Design review of a minibinder against phosphoglycerate mutase

Target, Candidatus Woesebacteria phosphoglycerate mutase (possibly one domain): MIFYLFRHGDTYCSKYGYPYGKQIESAEIIHDGVSQAKEIAAKLDKEEVGVIYSSPIKRCVQTVEIIKKEVPAIEVVFSQRLEEEKVSRGLENLKDLTQRIKAFLDEIKTVESEKVGVCSHGWPLAVIIAILKKRNILKFDLSNYPKCGELVLIDTE

Starting 75-residue minibinder: MSFVEKIEENLEKVKKKMTKLLEKRKGDKRAKELKKKFDKSLDKIKEKSDDEEAVEDIAYDFYDLVIEAHDLVER

Co-folded model of the target and the binder:
């Protein structure tokens, strides 16, 4: 299985380096984020990716809706397991985040698709990358997660 | 390097990065508390270096603090 990993398109906060605060669920992508989503759509279309699993958080929804408009053949499937970290809000710890990411990956390993897109957030994507590369997450700087607009390919075969 | 040494090396680097980030909130009580908690967590790892399970638990707790520190300031 080949994984095509990406964040939502840029928001004001991700572009300029601000915390979301109370807007963690409602923050919207900006014009740059729309362009990033279109560029990702072109790459996924060229690679013949047929399905995207996405966080249901608004900035991810907006990103994959743009991708779906550009490439209508792509199926979009939402998973709450791909939501942003809730550690900073005291609603989970890193072990809980890691466990829900492992559960997501175990679930999608049973699908017949050879190529899967994954739209999520910085911290979940850092955990996904570490797991897919068969590495201990505690030995790496998880804050070095993908930038908005970046597409990370991981072939697990 | 051993399992514990690799974790400790990474967390020292991450601590330096987060301490620098928290300078944007100089004087903030929560930022000061997080800096102290980073140091305490690394001291505990050194004390329990022969117990890999304890080191892992402390390292997970350390990363919870890292995620909190990052959210407090910005990326």

The binder's first helix lay along target residues Leu138 to Ser143. Its third helix covered the target's hydrophobic Val87, Leu94, Trp123 and Leu138, and its tail reached target Tyr20 and Glu84. All structures and binding outcomes here were computed, not measured. Each design was compared with the reference, the best design so far, initially the starting sequence.

The first design, I7Q, D64S, L72Y and V73M, gave a large predicted loss. Binder Ser64 kept the aspartate's hydrogen bond to the target's Leu94 backbone but no longer reached target Val87 and Asn93. Binder Gln7 lost contact with target Lys139, so thinner packing on both helices may have contributed.

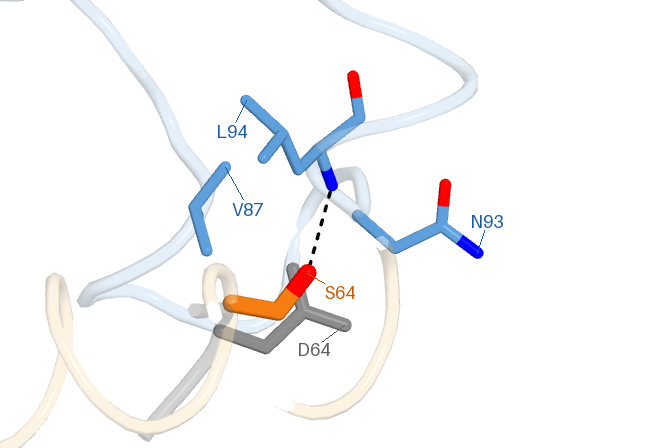
D64S beside target Val87, Asn93 and Leu94, with the old side chain gray, the new orange and the target blue. Dashes in these pictures mark polar contacts in a single prediction; the text counts only contacts that most of the models share.

N10Q with Y63V ranked far lower, leaving the binder's placement uncertain. Binder Asn10 had hydrogen-bonded to the target backbone at Leu138, Phe140 and Asp141, while binder Tyr63 lay against target Leu94, Leu138 and Leu142. A longer amide and a smaller hydrophobe plausibly spoiled that fit.

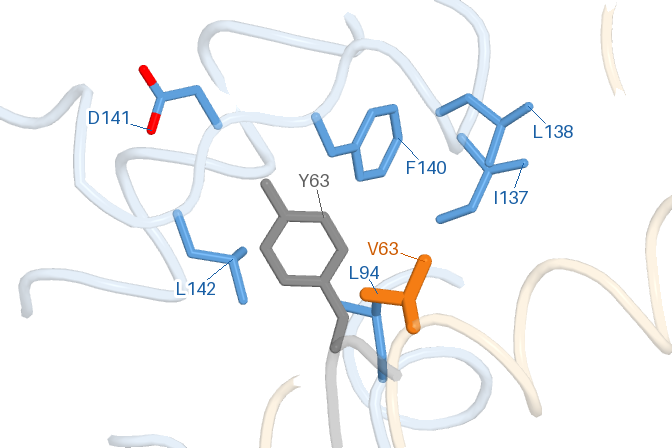
Y63V among target Leu94, Leu138 and Leu142.

A large predicted loss followed L11T, V14T, E74D and R75L. Binder Leu75 touched target Pro19 in place of the arginine's salt bridge to target Glu84, and binder Thr14 lost target Asp141. The binder's unchanged Asn10 and Tyr63 also shed some hydrogen bonds to the target backbone.

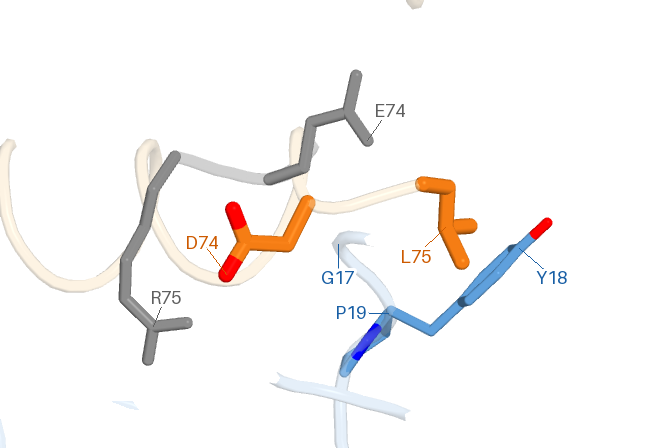
R75L and E74D near target Gly17, Tyr18 and Pro19, with the old binder superimposed on the new pose.

N10Q, K17A, A59N and Y60M together ranked far lower. No reliable complex emerged to explain why, but the mutations altered binder Asn10, removed binder Lys17's salt bridge to target Asp141, and replaced side chains that had rested on target Leu138.

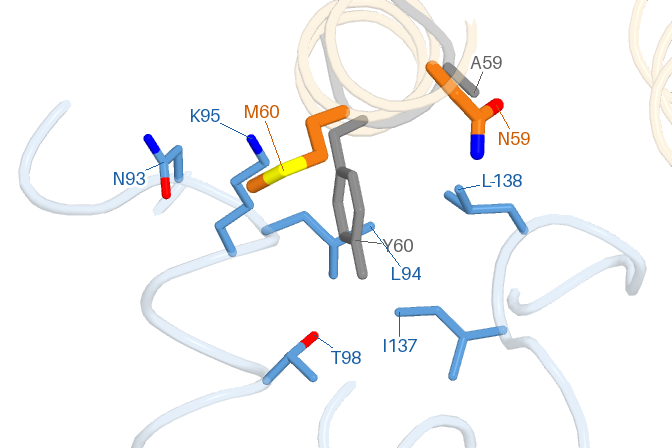
Y60M and A59N, overlaid on the reference pose, near target Leu94, Lys95 and Leu138.

K6I, E56V, H70W and R75W produced a predicted loss. Both tryptophans widened their contacts, binder Trp70 adding target Ser143 and Tyr145, and binder Trp75 adding target Tyr18, Pro19 and Ile24. That apparently did not offset losing the salt bridge to target Glu84 and hydrogen bonds to the target backbone at Asp141 and Leu142.

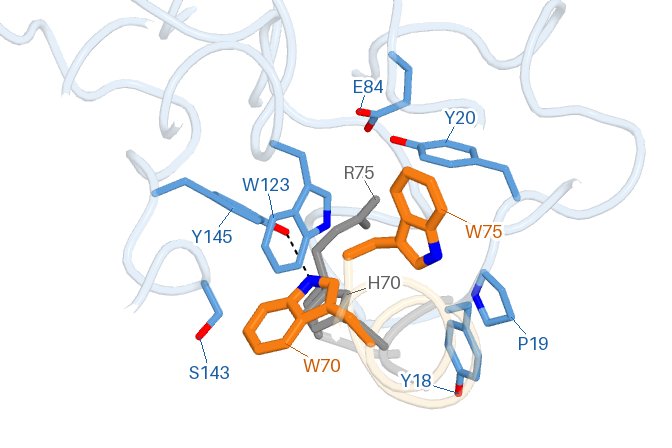
R75W and H70W with target Tyr20, Glu84, Trp123 and Tyr145.

The design carrying N10D, D57Y, Y60W and E74K ranked far lower and had no dependable pose. Unlike binder Asn10, a charged aspartate cannot donate side-chain hydrogen bonds to backbone carbonyls, and binder Tyr57 lacked the charge that had paired with target Lys95. Either could have mattered.

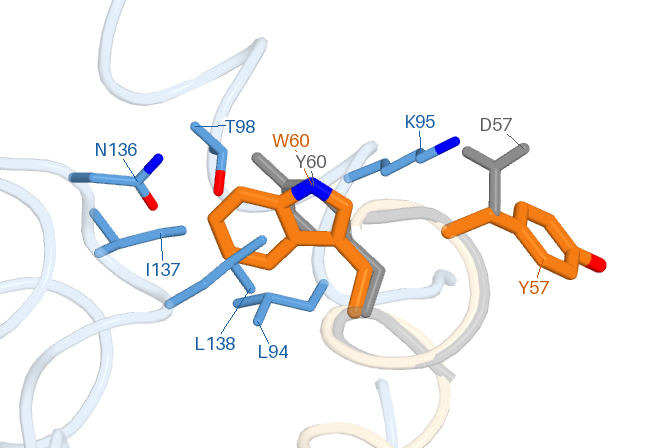
Y60W and D57Y, overlaid on the reference pose, near target Lys95, Ile137 and Leu138.

D64M, H70L and E74T brought a large predicted loss, again without a trustworthy placement. Methionine was unlikely to reproduce binder Asp64's hydrogen bond to the target's Leu94 backbone, and leucine removed the binder His70 ring from target Trp123, though neither effect was isolated.

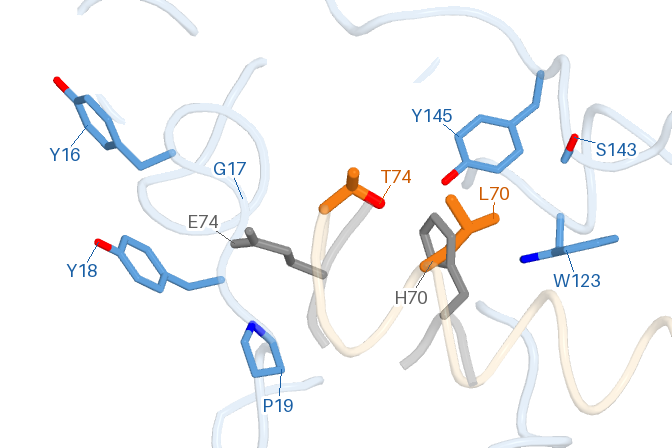
E74T and H70L near target Gly17, Trp123 and Tyr145.

With I7L, N10D, D57E and I67Y, the binder ranked far lower and its position was unresolved. Binder Ile67 had nestled among target Glu85, Val87 and Trp123, where tyrosine may have been too bulky. Losing the binder's Asn10 amide was another possible cause.

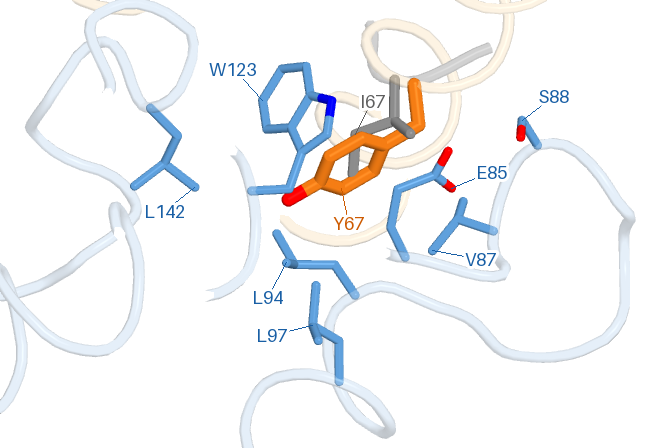
I67Y, overlaid on the reference pose, among target Glu85, Val87 and Trp123.

F3L, I7M and R30N led to a large predicted loss. The binder adopted a different pose, with its residue 3 moving from target Lys139 to Pro19 and its Met7 making no stable contact. The binder's original contacts with target Lys139 may have helped align the first helix.

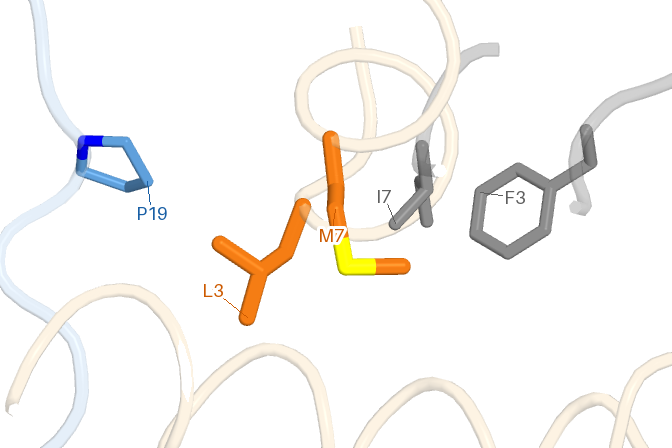
F3L and I7M with target Pro19, the old binder superimposed on the new pose.

I7Q, Y63I and D71Y ranked lower. Binder Ile63 still met target Leu94 and Leu138 but lacked the tyrosine's ring, hydrogen bonds and contact with target Leu142, while the first helix loosened around target Lys139. New contacts, including binder Tyr71's hydrogen bond to the target's Gly21 backbone, evidently did not compensate.

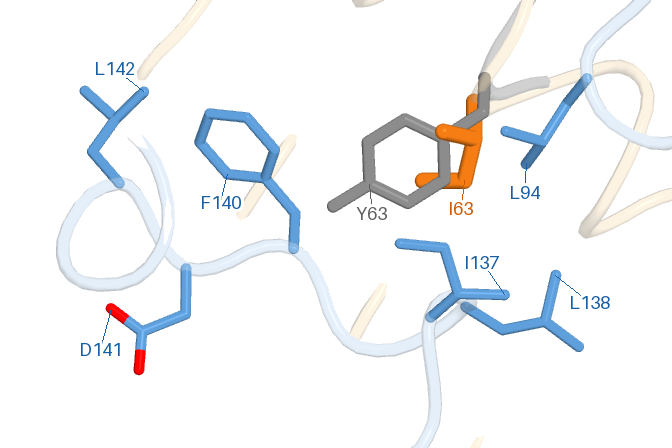
Y63I beside target Leu94, Leu138 and Leu142.

For V14R, K17H, I67D and E68N, the predicted loss was large. Binder Arg14 took over binder Lys17's bonds to target Asp141 and Ser143. However, binder Asp67 gave up packing against target Val87 and Trp123 and put a negative charge beside target Glu85, which may explain why the pose shifted.

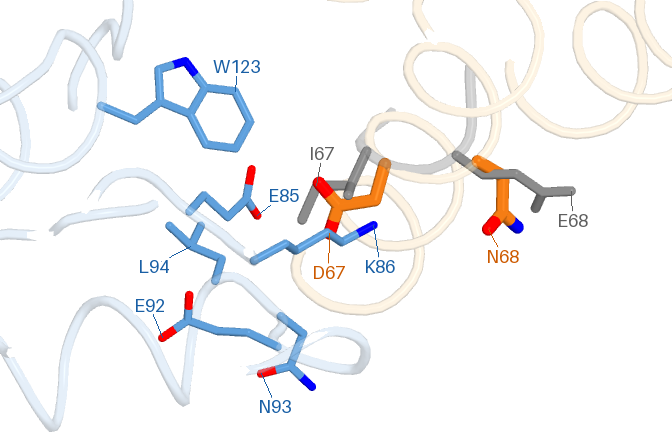
I67D and E68N near target Glu85, Lys86 and Trp123, with the old binder superimposed on the new pose.

Pairing N10M with Y63W ranked far lower and yielded no convincing complex. Methionine lacked the amide through which binder Asn10 had bonded to the target backbone, and binder Trp63 may have crowded target Leu94, Leu138 and Leu142.

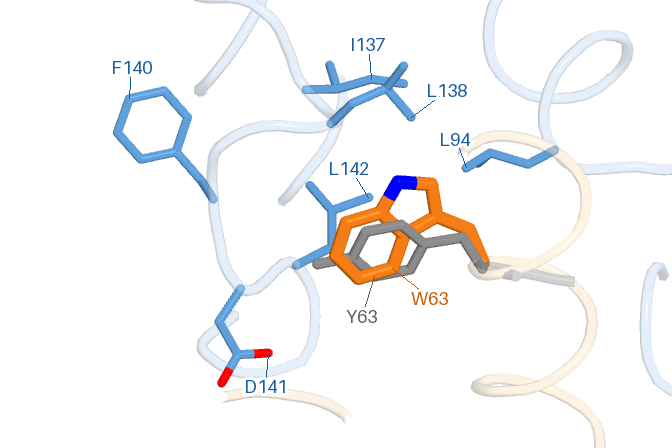
Y63W, overlaid on the reference pose, among target Leu94, Leu138 and Leu142.

D39K with D71A gave a predicted gain. Binder Asp71 had sat close to target Glu85, so alanine, which only grazed the surface, probably relieved charge repulsion. Binder Val66, His70 and Arg75 gained contacts with target Trp123, Tyr145 and Arg7, respectively. Binder residue 39 stayed off the interface, although an indirect contribution could not be excluded. Both mutations entered the new reference.

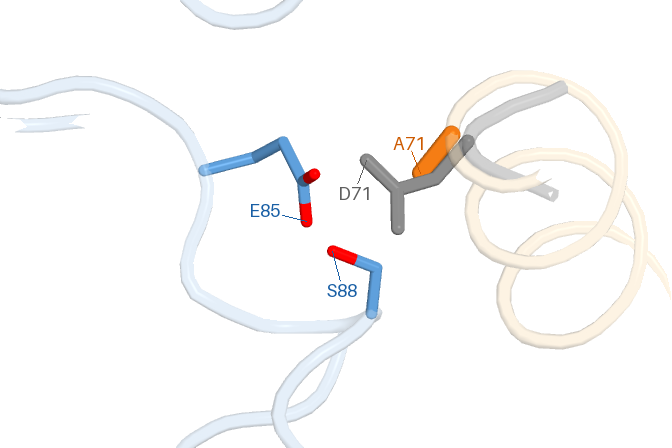
D71A beside target Glu85 and Ser88.

K6Y and R75K resulted in a large predicted loss. Binder Lys75 kept salt bridges to target Glu84 and Glu85 but dropped hydrogen bonds to target Arg7 and Ser88. Binder Tyr6 bonded to the target's Lys139 backbone, yet binder Ile7 and Asn10 stopped resting against that residue, suggesting a disturbed first helix.

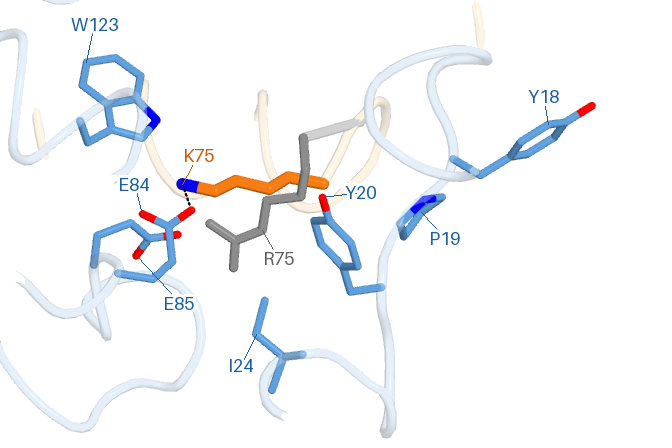
R75K near target Tyr20, Glu84 and Glu85.

The design with K6E, D57E, Y63F and R75N ranked higher and became the reference. Binder Glu6 formed a salt bridge with target Lys139, plausibly a better match than lysine against lysine, and binder Glu57 kept the pairing with target Lys95. Binder Phe63 lost the tyrosine's hydrogen bonds but reached target Trp123. Binder Asn75 traded the arginine's salt bridges for contacts with target Cys13, Ser14 and Tyr18. Neither lost interaction therefore seemed essential, though no single mutation could be credited.

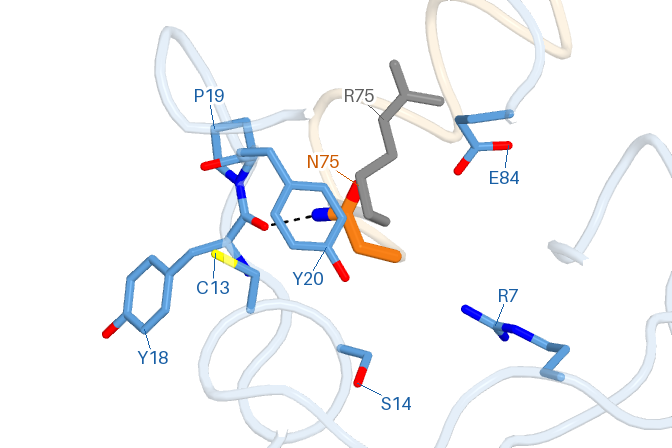
R75N near target Arg7, Cys13, Ser14, Tyr18 and Tyr20.

A predicted gain came from F3E, F38M and S41K, all carried into the reference. Binder Phe3 had by then only brushed target Asn136 and Lys139, whereas glutamate hydrogen-bonded to the former and formed a salt bridge with the latter. Binder Glu74 also paired with target Arg7. Better charge matching was a likely reason, although binder residues 38 and 41 could have acted from outside the interface.

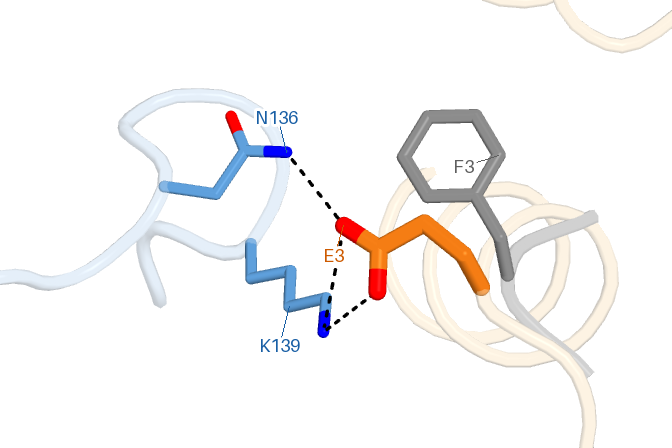
F3E beside target Asn136 and Lys139.

E6K, I7M and L72N ranked lower. Restoring binder Lys6 removed a salt bridge to target Lys139, and binder Met7 kept target Leu138 but lost Lys139. Binder Glu3 also released target Asn136. Binder residue 72 was marginal before and after, so the first helix was the likelier source of the loss.

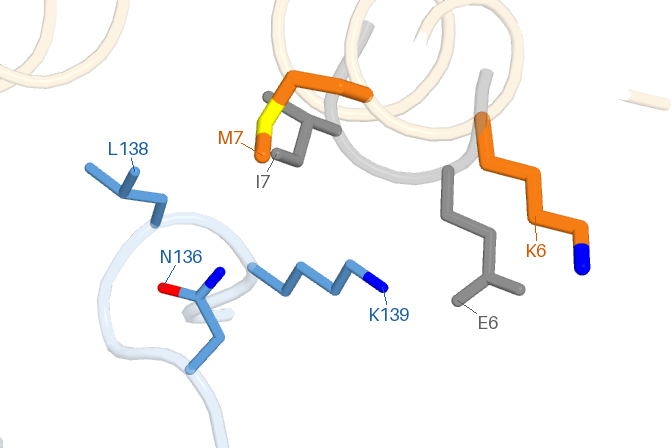
I7M and E6K near target Asn136, Leu138 and Lys139.

The best design carried F3E, K6E, F38M, D39K, S41K, D57E, Y63F, D71A and R75N. It ranked far higher than the start, and its interface was predicted with confidence.

Final sequence: MSEVEEIEENLEKVKKKMTKLLEKRKGDKRAKELKKKMKKKLDKIKEKSDDEEAVEEIAYDFFDLVIEAHALVEN

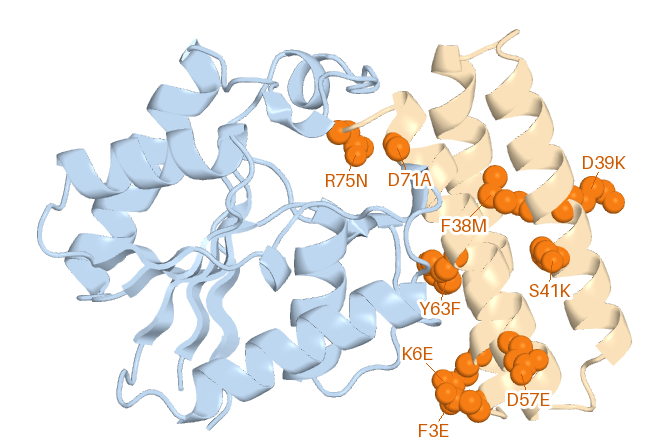
The final complex, with the target pale blue, the binder pale orange and side chains that differ from the start as orange spheres.

On the binder's first helix, the predictions favored glutamates at positions 3 and 6 facing target Lys139, Ile7 against target Leu138 and Lys139, and the short amide of Asn10 on the target backbone. Every design that replaced binder Ile7 or Asn10 ranked lower, though always alongside other mutations.

On the binder's third helix, they favored aromatic Tyr60 and Phe63 over target Leu94 and Leu138, an acid at position 57 for target Lys95, Asp64 on the target's Leu94 backbone, and Ile67 and His70 against target Trp123. They argued against acids at binder positions 67 and 71 near target Glu85, and against aliphatic residues or tryptophan at binder position 63. Bulkier side chains that simply touched more of the target were not enough for a predicted gain.